# Design review: a nanobody against a TlpA family disulfide reductase

The starting design was a 126-residue nanobody, modelled with all three CDRs against a TlpA family protein disulfide reductase from Alphaproteobacteria. All structures and binding effects here are computed estimates that would need confirming by experiment. Numbering is sequential along each chain, not by an antibody scheme.

Target sequence: MRFLTLAVLSLSLLITFDAQAKDFNSLKDSIRSYRNLSNKPMAPDVTFENVKGETVTLADFKGKTVLLNLWATWCPPCVKEMPDLNELARDFKDKNFVVLVIATGRQGRETPDGFLQKRGLTDVVSYLDPKQKLLKVMEISSLPVSFIIAPDGTLQGGVIGITEWTAPKAKAALEKVLAE

Starting nanobody: QVQLQESGGGLVAAGGSLRLSCAASGNKFRFSVMGWYRQAPGKERELVASIYKVGLENYADSVKGRFTISRDNAKNTVYLAMASLKPEDTAVYYCAAVSAGTVYSTTSWNVPYDYWGQGTQVTVSS

Structure prediction before any mutation:
Amino acid sequence: MRFLTLAVLSLSLLITFDAQAKDFNSLKDSIRSYRNLSNKPMAPDVTFENVKGETVTLADFKGKTVLLNLWATWCPPCVKEMPDLNELARDFKDKNFVVLVIATGRQGRETPDGFLQKRGLTDVVSYLDPKQKLLKVMEISSLPVSFIIAPDGTLQGGVIGITEWTAPKAKAALEKVLAE
Amino acid sequence: QVQLQESGGGLVAAGGSLRLSCAASGNKFRFSVMGWYRQAPGKERELVASIYKVGLENYADSVKGRFTISRDNAKNTVYLAMASLKPEDTAVYYCAAVSAGTVYSTTSWNVPYDYWGQGTQVTVSS
Repeated sequence: MRFLTLAVLSLSLLITFDAQAKDFNSLKDSIRSYRNLSNKPMAPDVTFENVKGETVTLADFKGKTVLLNLWATWCPPCVKEMPDLNELARDFKDKNFVVLVIATGRQGRETPDGFLQKRGLTDVVSYLDPKQKLLKVMEISSLPVSFIIAPDGTLQGGVIGITEWTAPKAKAALEKVLAE
Repeated sequence: QVQLQESGGGLVAAGGSLRLSCAASGNKFRFSVMGWYRQAPGKERELVASIYKVGLENYADSVKGRFTISRDNAKNTVYLAMASLKPEDTAVYYCAAVSAGTVYSTTSWNVPYDYWGQGTQVTVSS
């Protein structure tokens, strides 16, 4: 009796899962003043600083959905919006979502994070862009400005000026997109 | 010295189309925002559309779905494609721009434009 040794060729089936992209375009229907970016460009590859003065980039946040907010302590509408951004950060902390506030340019003697702490806004931490690199590379002339950045690092859309990020419709739309 | 020059205005029948162009001349200025405004006789100048260099677009409610703004950053040129034109769209259309070097604070999509064109007449007949 001859034993035929069947060599089992393990064919590794490469299953490519086409993960459904989040529908960030739907945010325009629920977030006042929000506009889509049709070209979905990669977020700019420039450096800014964390509160410790360490160099970071937007690429360090890949894998998360980011609300990027550019602000300054001298910008009254920026300051008006911060309580809303603080509430959003608190309420969405466990949803793979980051509220990334970056103070741009010079702020005076008070640090941007110290400014927020003094006002009881402790659920956001302000990063620093003293040379305004983000504003310059994006050629943005207004503050505040906000962008949604997808986990792949692409800009999805944004708001010029302020909106009510914690309005019930806005929060519901963000929760829906983040769960997708 | 920056000059904005509009072109492409004219007379068109209702339901027709026009394409406005606005070119900046005179130097190497870069604009963060370019836009179109219009003024009908006896009315205030009003926003039609604006476009940021980053690609964010803003439209007046009265033109959404009918008008499309675009820009060619290499030529410092902004365009307004106008479709399904109505007699109510009759106005002088102005090009406007704001320099990239000045940062302003705002609550909304309002823009403190630095430069304005001379205007081009659009007339939509019934």

CDR3 lay along the target's Ser141–Leu143 loop, held by backbone hydrogen bonds, and reached the target's Cys75, Pro77 and Ile162. CDR2 covered a hydrophobic patch formed by target residues Leu37, Phe147 and Ile160. The binder's Arg30 and Lys53 both made salt bridges to the target's Glu139.

## Tyr104Leu

Tyr104, in CDR3, packed against the target's Ser141 and Ser142 and made backbone hydrogen bonds with Ser141 and Leu143. With leucine there, predicted affinity fell far below that of the running best, the starting design.

The residue kept its backbone bonds but lost its packing, and the binder's Ser99 and Thr102 lost their bonds to the target's Ser141. A branched, wholly nonpolar side chain may be a poor neighbour for two serines.

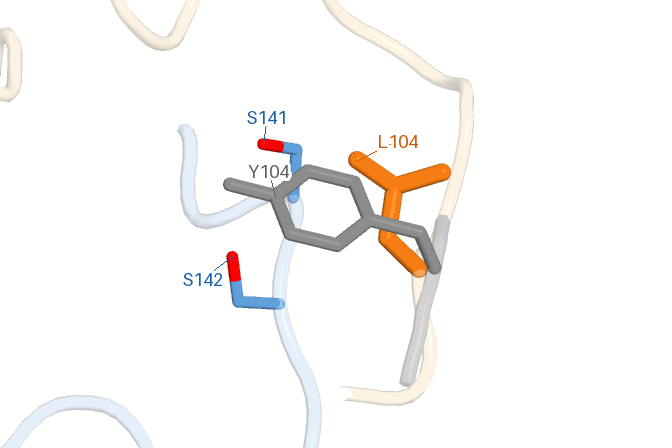
Tyr104Leu beside target Ser141 and Ser142, with the old side chain gray, the new one orange and target residues blue. Dashes in these pictures mark polar contacts in a single prediction; the discussion ignores those that don't recur across predictions.

## Asn58Pro

Asn58, in CDR2, hydrogen-bonded to the target's Arg35. Following the change to proline, the complex showed severely impaired binding in the model.

Pro58 only grazed the arginine. Proline has no polar side chain to replace the bond and also restricts the backbone, and either could explain the loss.

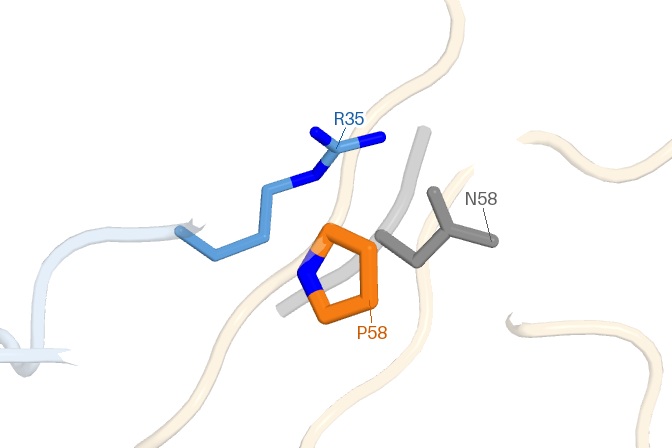
Asn58Pro beside target Arg35.

## Tyr104Asn

This variant replaced the tyrosine lying against the target's Ser141 and Ser142 with a small amide. The predicted effect on binding was essentially no change, and the starting design was kept.

As with leucine, the residue's backbone bonds survived while its packing and the bonds from binder Ser99 and Thr102 disappeared. Those shared losses therefore cannot by themselves explain leucine's result. Asparagine's polarity may suit the serines better.

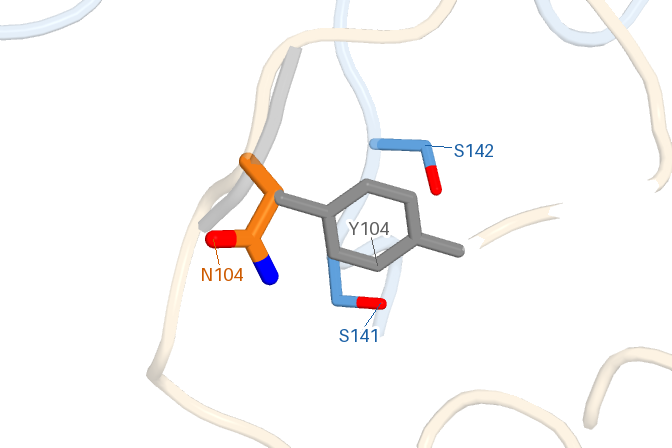
Tyr104Asn beside target Ser141 and Ser142.

## Val103Ile

Val103, in CDR3, packed against the target's Trp74, Leu135 and Leu143. With isoleucine, the modelled interface was probably as good as that of the running best, which stayed in place.

Ile103 touched the target's Ser141 and Leu143 instead. The site seemed to accept an extra carbon without rewarding it.

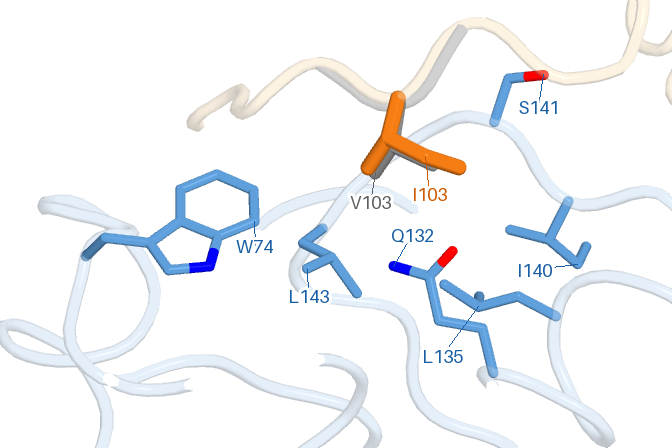
Val103Ile among target Trp74, Leu135, Ser141, Leu143 and their neighbours.

## Ser108Met

Ser108, in CDR3, lay just within reach of the target's Ile160 and Gly161. For the methionine variant, predicted affinity fell relative to the running best.

The longer side chain found no additional packing. Elsewhere, binder Ser99 lost its bond to the target's Ser141 while a few new contacts formed, so the contacts do not clearly explain the drop.

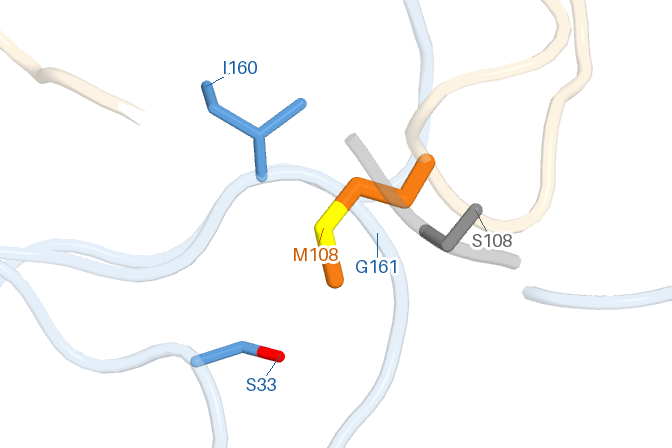
Ser108Met near target Ser33, Ile160 and Gly161.

## Gly55Ile + Thr102His

Gly55, in CDR2, brushed the target's Leu37, and Thr102, in CDR3, had a backbone hydrogen bond to the target's Ser141. Following both mutations, predicted binding was greatly impaired.

The model could not place the binder with confidence, so there were no new contacts to interpret. This pair alone could not show which mutation was responsible.

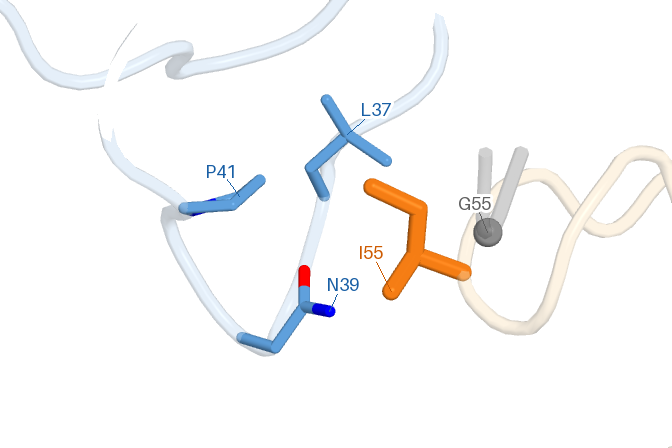
Gly55Ile, laid onto the earlier design's pose, near target Leu37, Asn39 and Pro41.

## Gly55His

Here only the glycine beside the target's Leu37 was replaced. The computed result was a large loss of binding.

Again no reliable pose emerged, showing that a mutation at position 55 was enough to unsettle the model. Glycine may permit a CDR2 turn that other residues strain, or there may be no room for a bulky side chain.

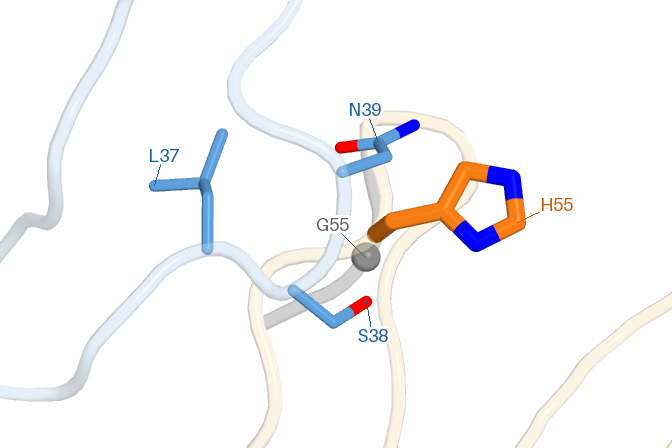
Gly55His near target Leu37, Ser38 and Asn39.

## Tyr52Trp

Tyr52, in CDR2, rested on the target's Ile160. With tryptophan, the interface was predicted to be better than that of the starting design, and this variant became the running best.

Trp52 still lay on Ile160. The binder's Trp109 gained packing against the target's Val159, while binder Leu56 lost its contact with target Arg35. The broader indole ring probably covered the hydrophobic surface more fully.

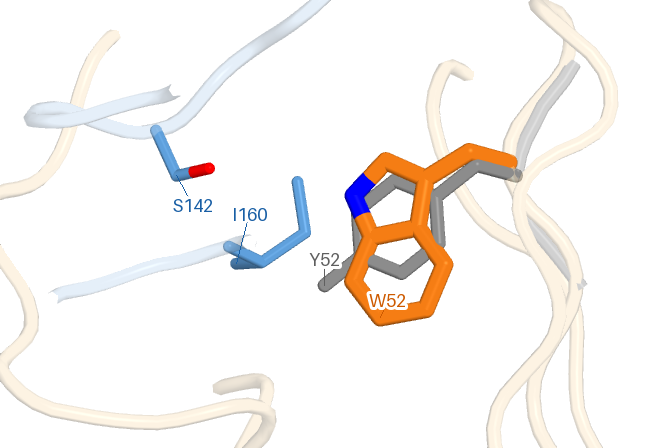
Tyr52Trp beside target Ser142 and Ile160.

## Leu56Glu + Asn58Thr

In the new running best, Leu56 of CDR2 packed against the target's Leu37, Phe147, Gly158 and Ile160, and Asn58 still bonded to the target's Arg35. For the double variant, predicted affinity fell sharply.

No dependable pose was found. Burying a carboxylate in that hydrophobic patch would be costly, and threonine might not reach the arginine, but the two effects were not separated.

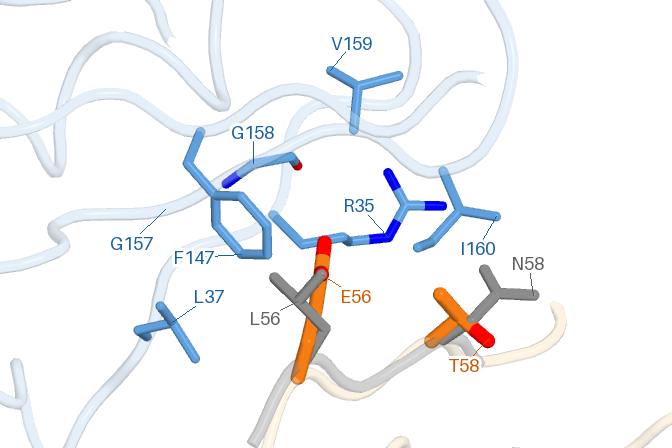
Leu56Glu + Asn58Thr, laid onto the earlier design's pose, near target Arg35, Leu37, Phe147 and Gly157–Ile160.

## Lys53Ser + Trp109Tyr

Lys53, in CDR2, made a salt bridge with the target's Glu139. Trp109, in CDR3, bonded to the backbone of target Ser33 and packed against Ser33, Arg35, Val159 and Ile160. Following both mutations, the complex showed improved predicted binding, and the pair was carried forward with Trp52.

Ser53 replaced the salt bridge with a hydrogen bond to Glu139. Tyr109 retained the tryptophan's contacts and added hydrogen bonds to the target backbone at Gly158 and Ile160. The binder's Lys64 also no longer sat close to the like charge of target Arg35. Any of these might have helped, and neither mutation was tested alone.

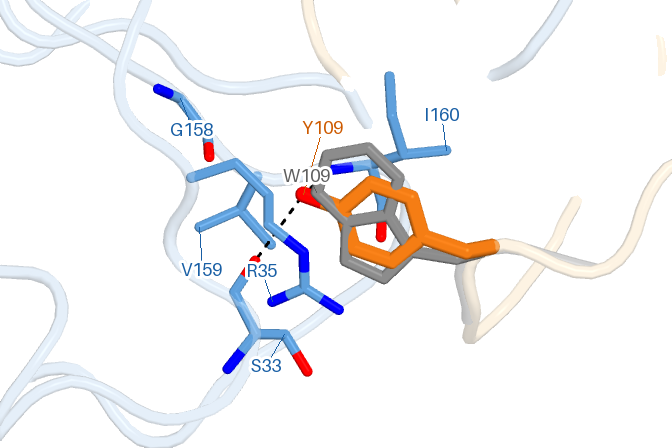
Trp109Tyr among target Ser33, Arg35, Gly158, Val159 and Ile160.

## Glu57Ile + Val98Arg

Glu57, in CDR2, made only marginal contact with the target's Arg35 and Ser38, as did Val98, in CDR3, with the target's Ser141. The prediction for the pair was no real change in binding, and it was not kept.

Ile57 stayed peripheral. Arg98 packed against Ser141 and hydrogen-bonded to it, but the binder's Tyr104 lost its packing on the target's two serines. One set of contacts may simply have displaced another.

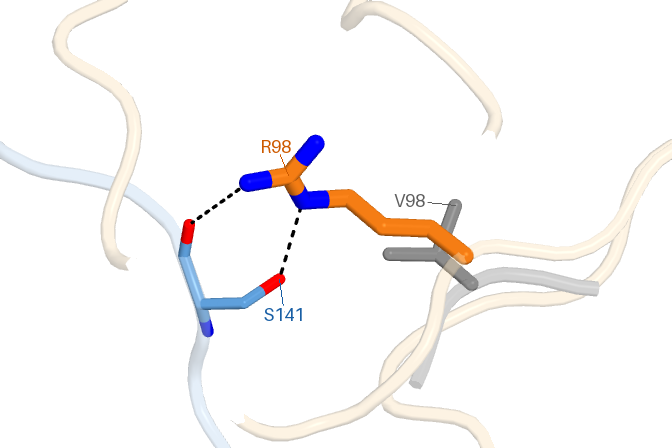
Val98Arg beside target Ser141.

## Val103Ile with Trp52, Ser53 and Tyr109

In this background, Val103 touched the target's Leu135, Ser141, Ser142 and Leu143. With isoleucine, the computed interface was probably equal to that of the running best, so valine stayed.

Ile103 reached the target's Trp74 and gave up Ser142. As before, the two branched hydrophobic residues appeared interchangeable.

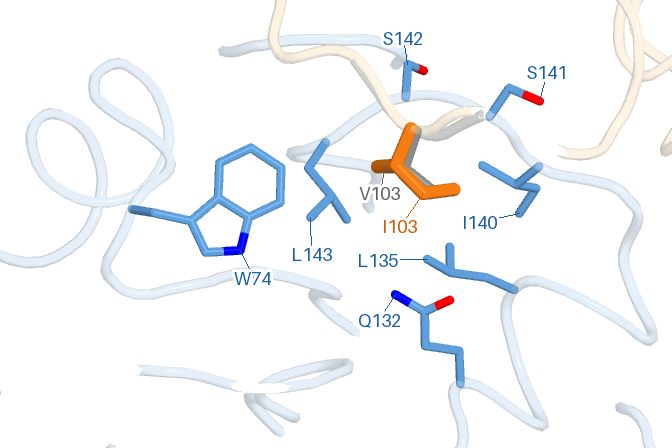
Val103Ile among target Trp74, Leu135, Ser141–Leu143 and their neighbours.

## Ser99Pro + Tyr109Trp

Ser99, in CDR3, now had little contact with the target's Ser141, while Tyr109 bonded to the target backbone at Ser33, Gly158 and Ile160. For this variant, predicted affinity stayed about level, and the running best was retained.

Trp109 lacked the bonds to Gly158 and Ile160, but the binder's Pro99 and Thr102 both formed backbone bonds to Ser141. These changes may have cancelled, or tyrosine may have mattered less to the earlier gain than its contacts suggested.

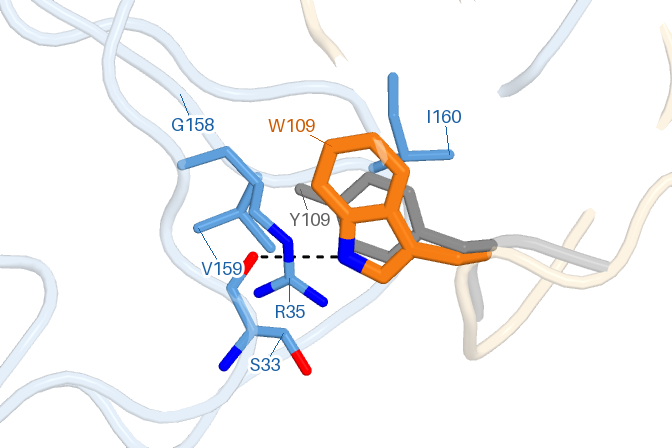
Tyr109Trp among target Ser33, Arg35, Gly158, Val159 and Ile160.

## Trp52Phe + Tyr104Lys

Trp52 covered the target's Ile160, and Tyr104 lay against the target's Ser141 and Ser142. Following the two mutations, the modelled complex showed impaired binding.

Phe52 still packed on Ile160, whereas Lys104 kept only its backbone bonds. The binder's Ser53 shifted its hydrogen bonding to the target backbone at Met138 and Glu139. Either the smaller ring or the lysine could have been responsible.

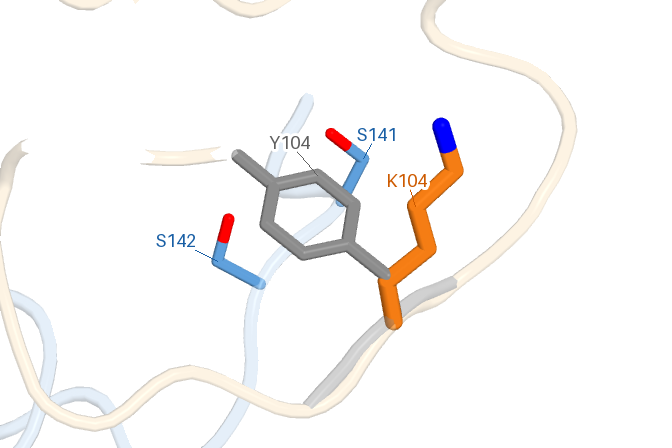
Tyr104Lys beside target Ser141 and Ser142.

## Tyr104Leu with Trp52, Ser53 and Tyr109

Leucine again replaced the tyrosine packed against the target's serine pair. The predicted outcome was a large loss of binding.

Side-chain packing at position 104 disappeared, and the binder's Thr107 lost its backbone bond to the target's Ile162. Seeing the penalty in both backgrounds suggested that leucine itself fitted this polar site poorly.

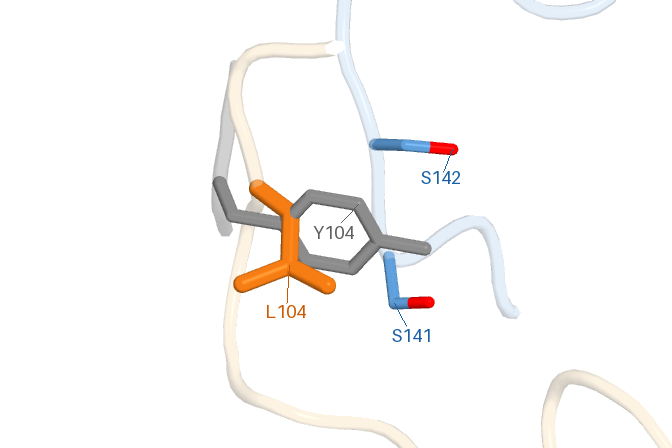
Tyr104Leu beside target Ser141 and Ser142.

## Tyr104Lys

Lysine alone replaced the tyrosine at the target's Ser141 and Ser142, with Trp52 retained. The interface was predicted to be worse than that of the running best.

Packing on the serines was lost, and binder Ser53 shifted as in the double variant. Lysine was thus enough to cause a loss, leaving the effect of Phe52 unresolved. Since asparagine had been tolerated, lysine's charge or length seemed a likelier cause than the missing ring.

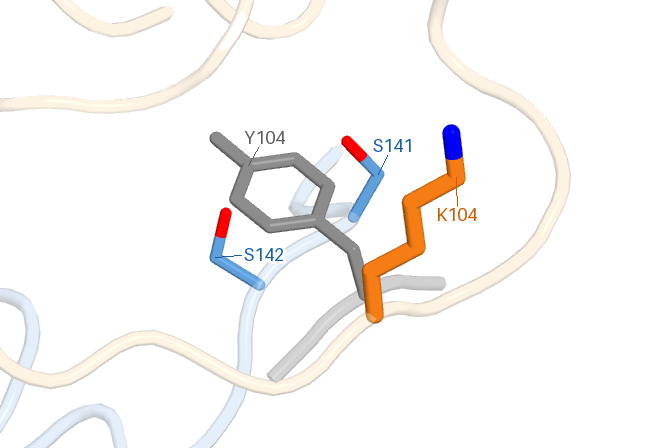
Tyr104Lys beside target Ser141 and Ser142.

## The final design

The best design overall carried Tyr52Trp + Lys53Ser + Trp109Tyr. It had a confidently modelled interface and was predicted to bind far better than the starting design.

Final nanobody: QVQLQESGGGLVAAGGSLRLSCAASGNKFRFSVMGWYRQAPGKERELVASIWSVGLENYADSVKGRFTISRDNAKNTVYLAMASLKPEDTAVYYCAAVSAGTVYSTTSYNVPYDYWGQGTQVTVSS

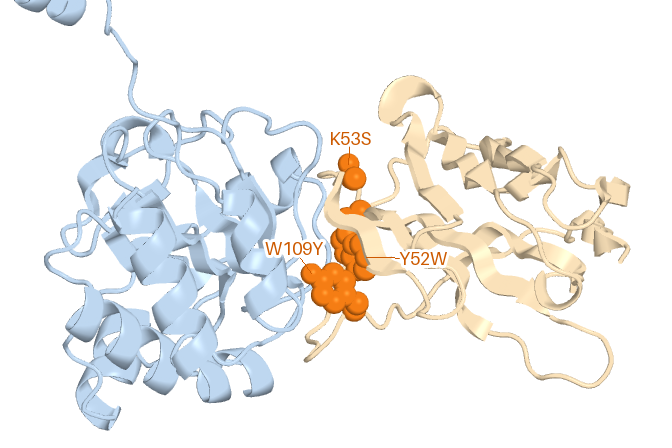
The final complex, with the target pale blue, the binder pale orange and the side chains that differ from the start as orange spheres.

## What this target wants from a binder

The predictions favored a CDR3 whose backbone paired with the target's Ser141, Leu143 and Ile162 through binder positions 104, 106 and 107. Position 103 took valine or isoleucine against the target's Leu135 and Leu143. Position 104 suited tyrosine or, in the starting background, asparagine, both neutral and capable of hydrogen bonding.

Around the target's Ile160, the predictions favored broad nonpolar cover: tryptophan at binder position 52, leucine at 56 and an aromatic residue at 109, with tyrosine not clearly ahead of tryptophan. At the polar rim, the best design kept Asn58 on the target's Arg35, and Arg30 and Ser53 on the target's Glu139, so a second salt bridge there appeared unnecessary.

The predictions argued against bulky replacements for the binder's Gly55, proline at 58, leucine or lysine at 104 and methionine at 108. A charge at 56 also looked risky, although it was tested only alongside another mutation.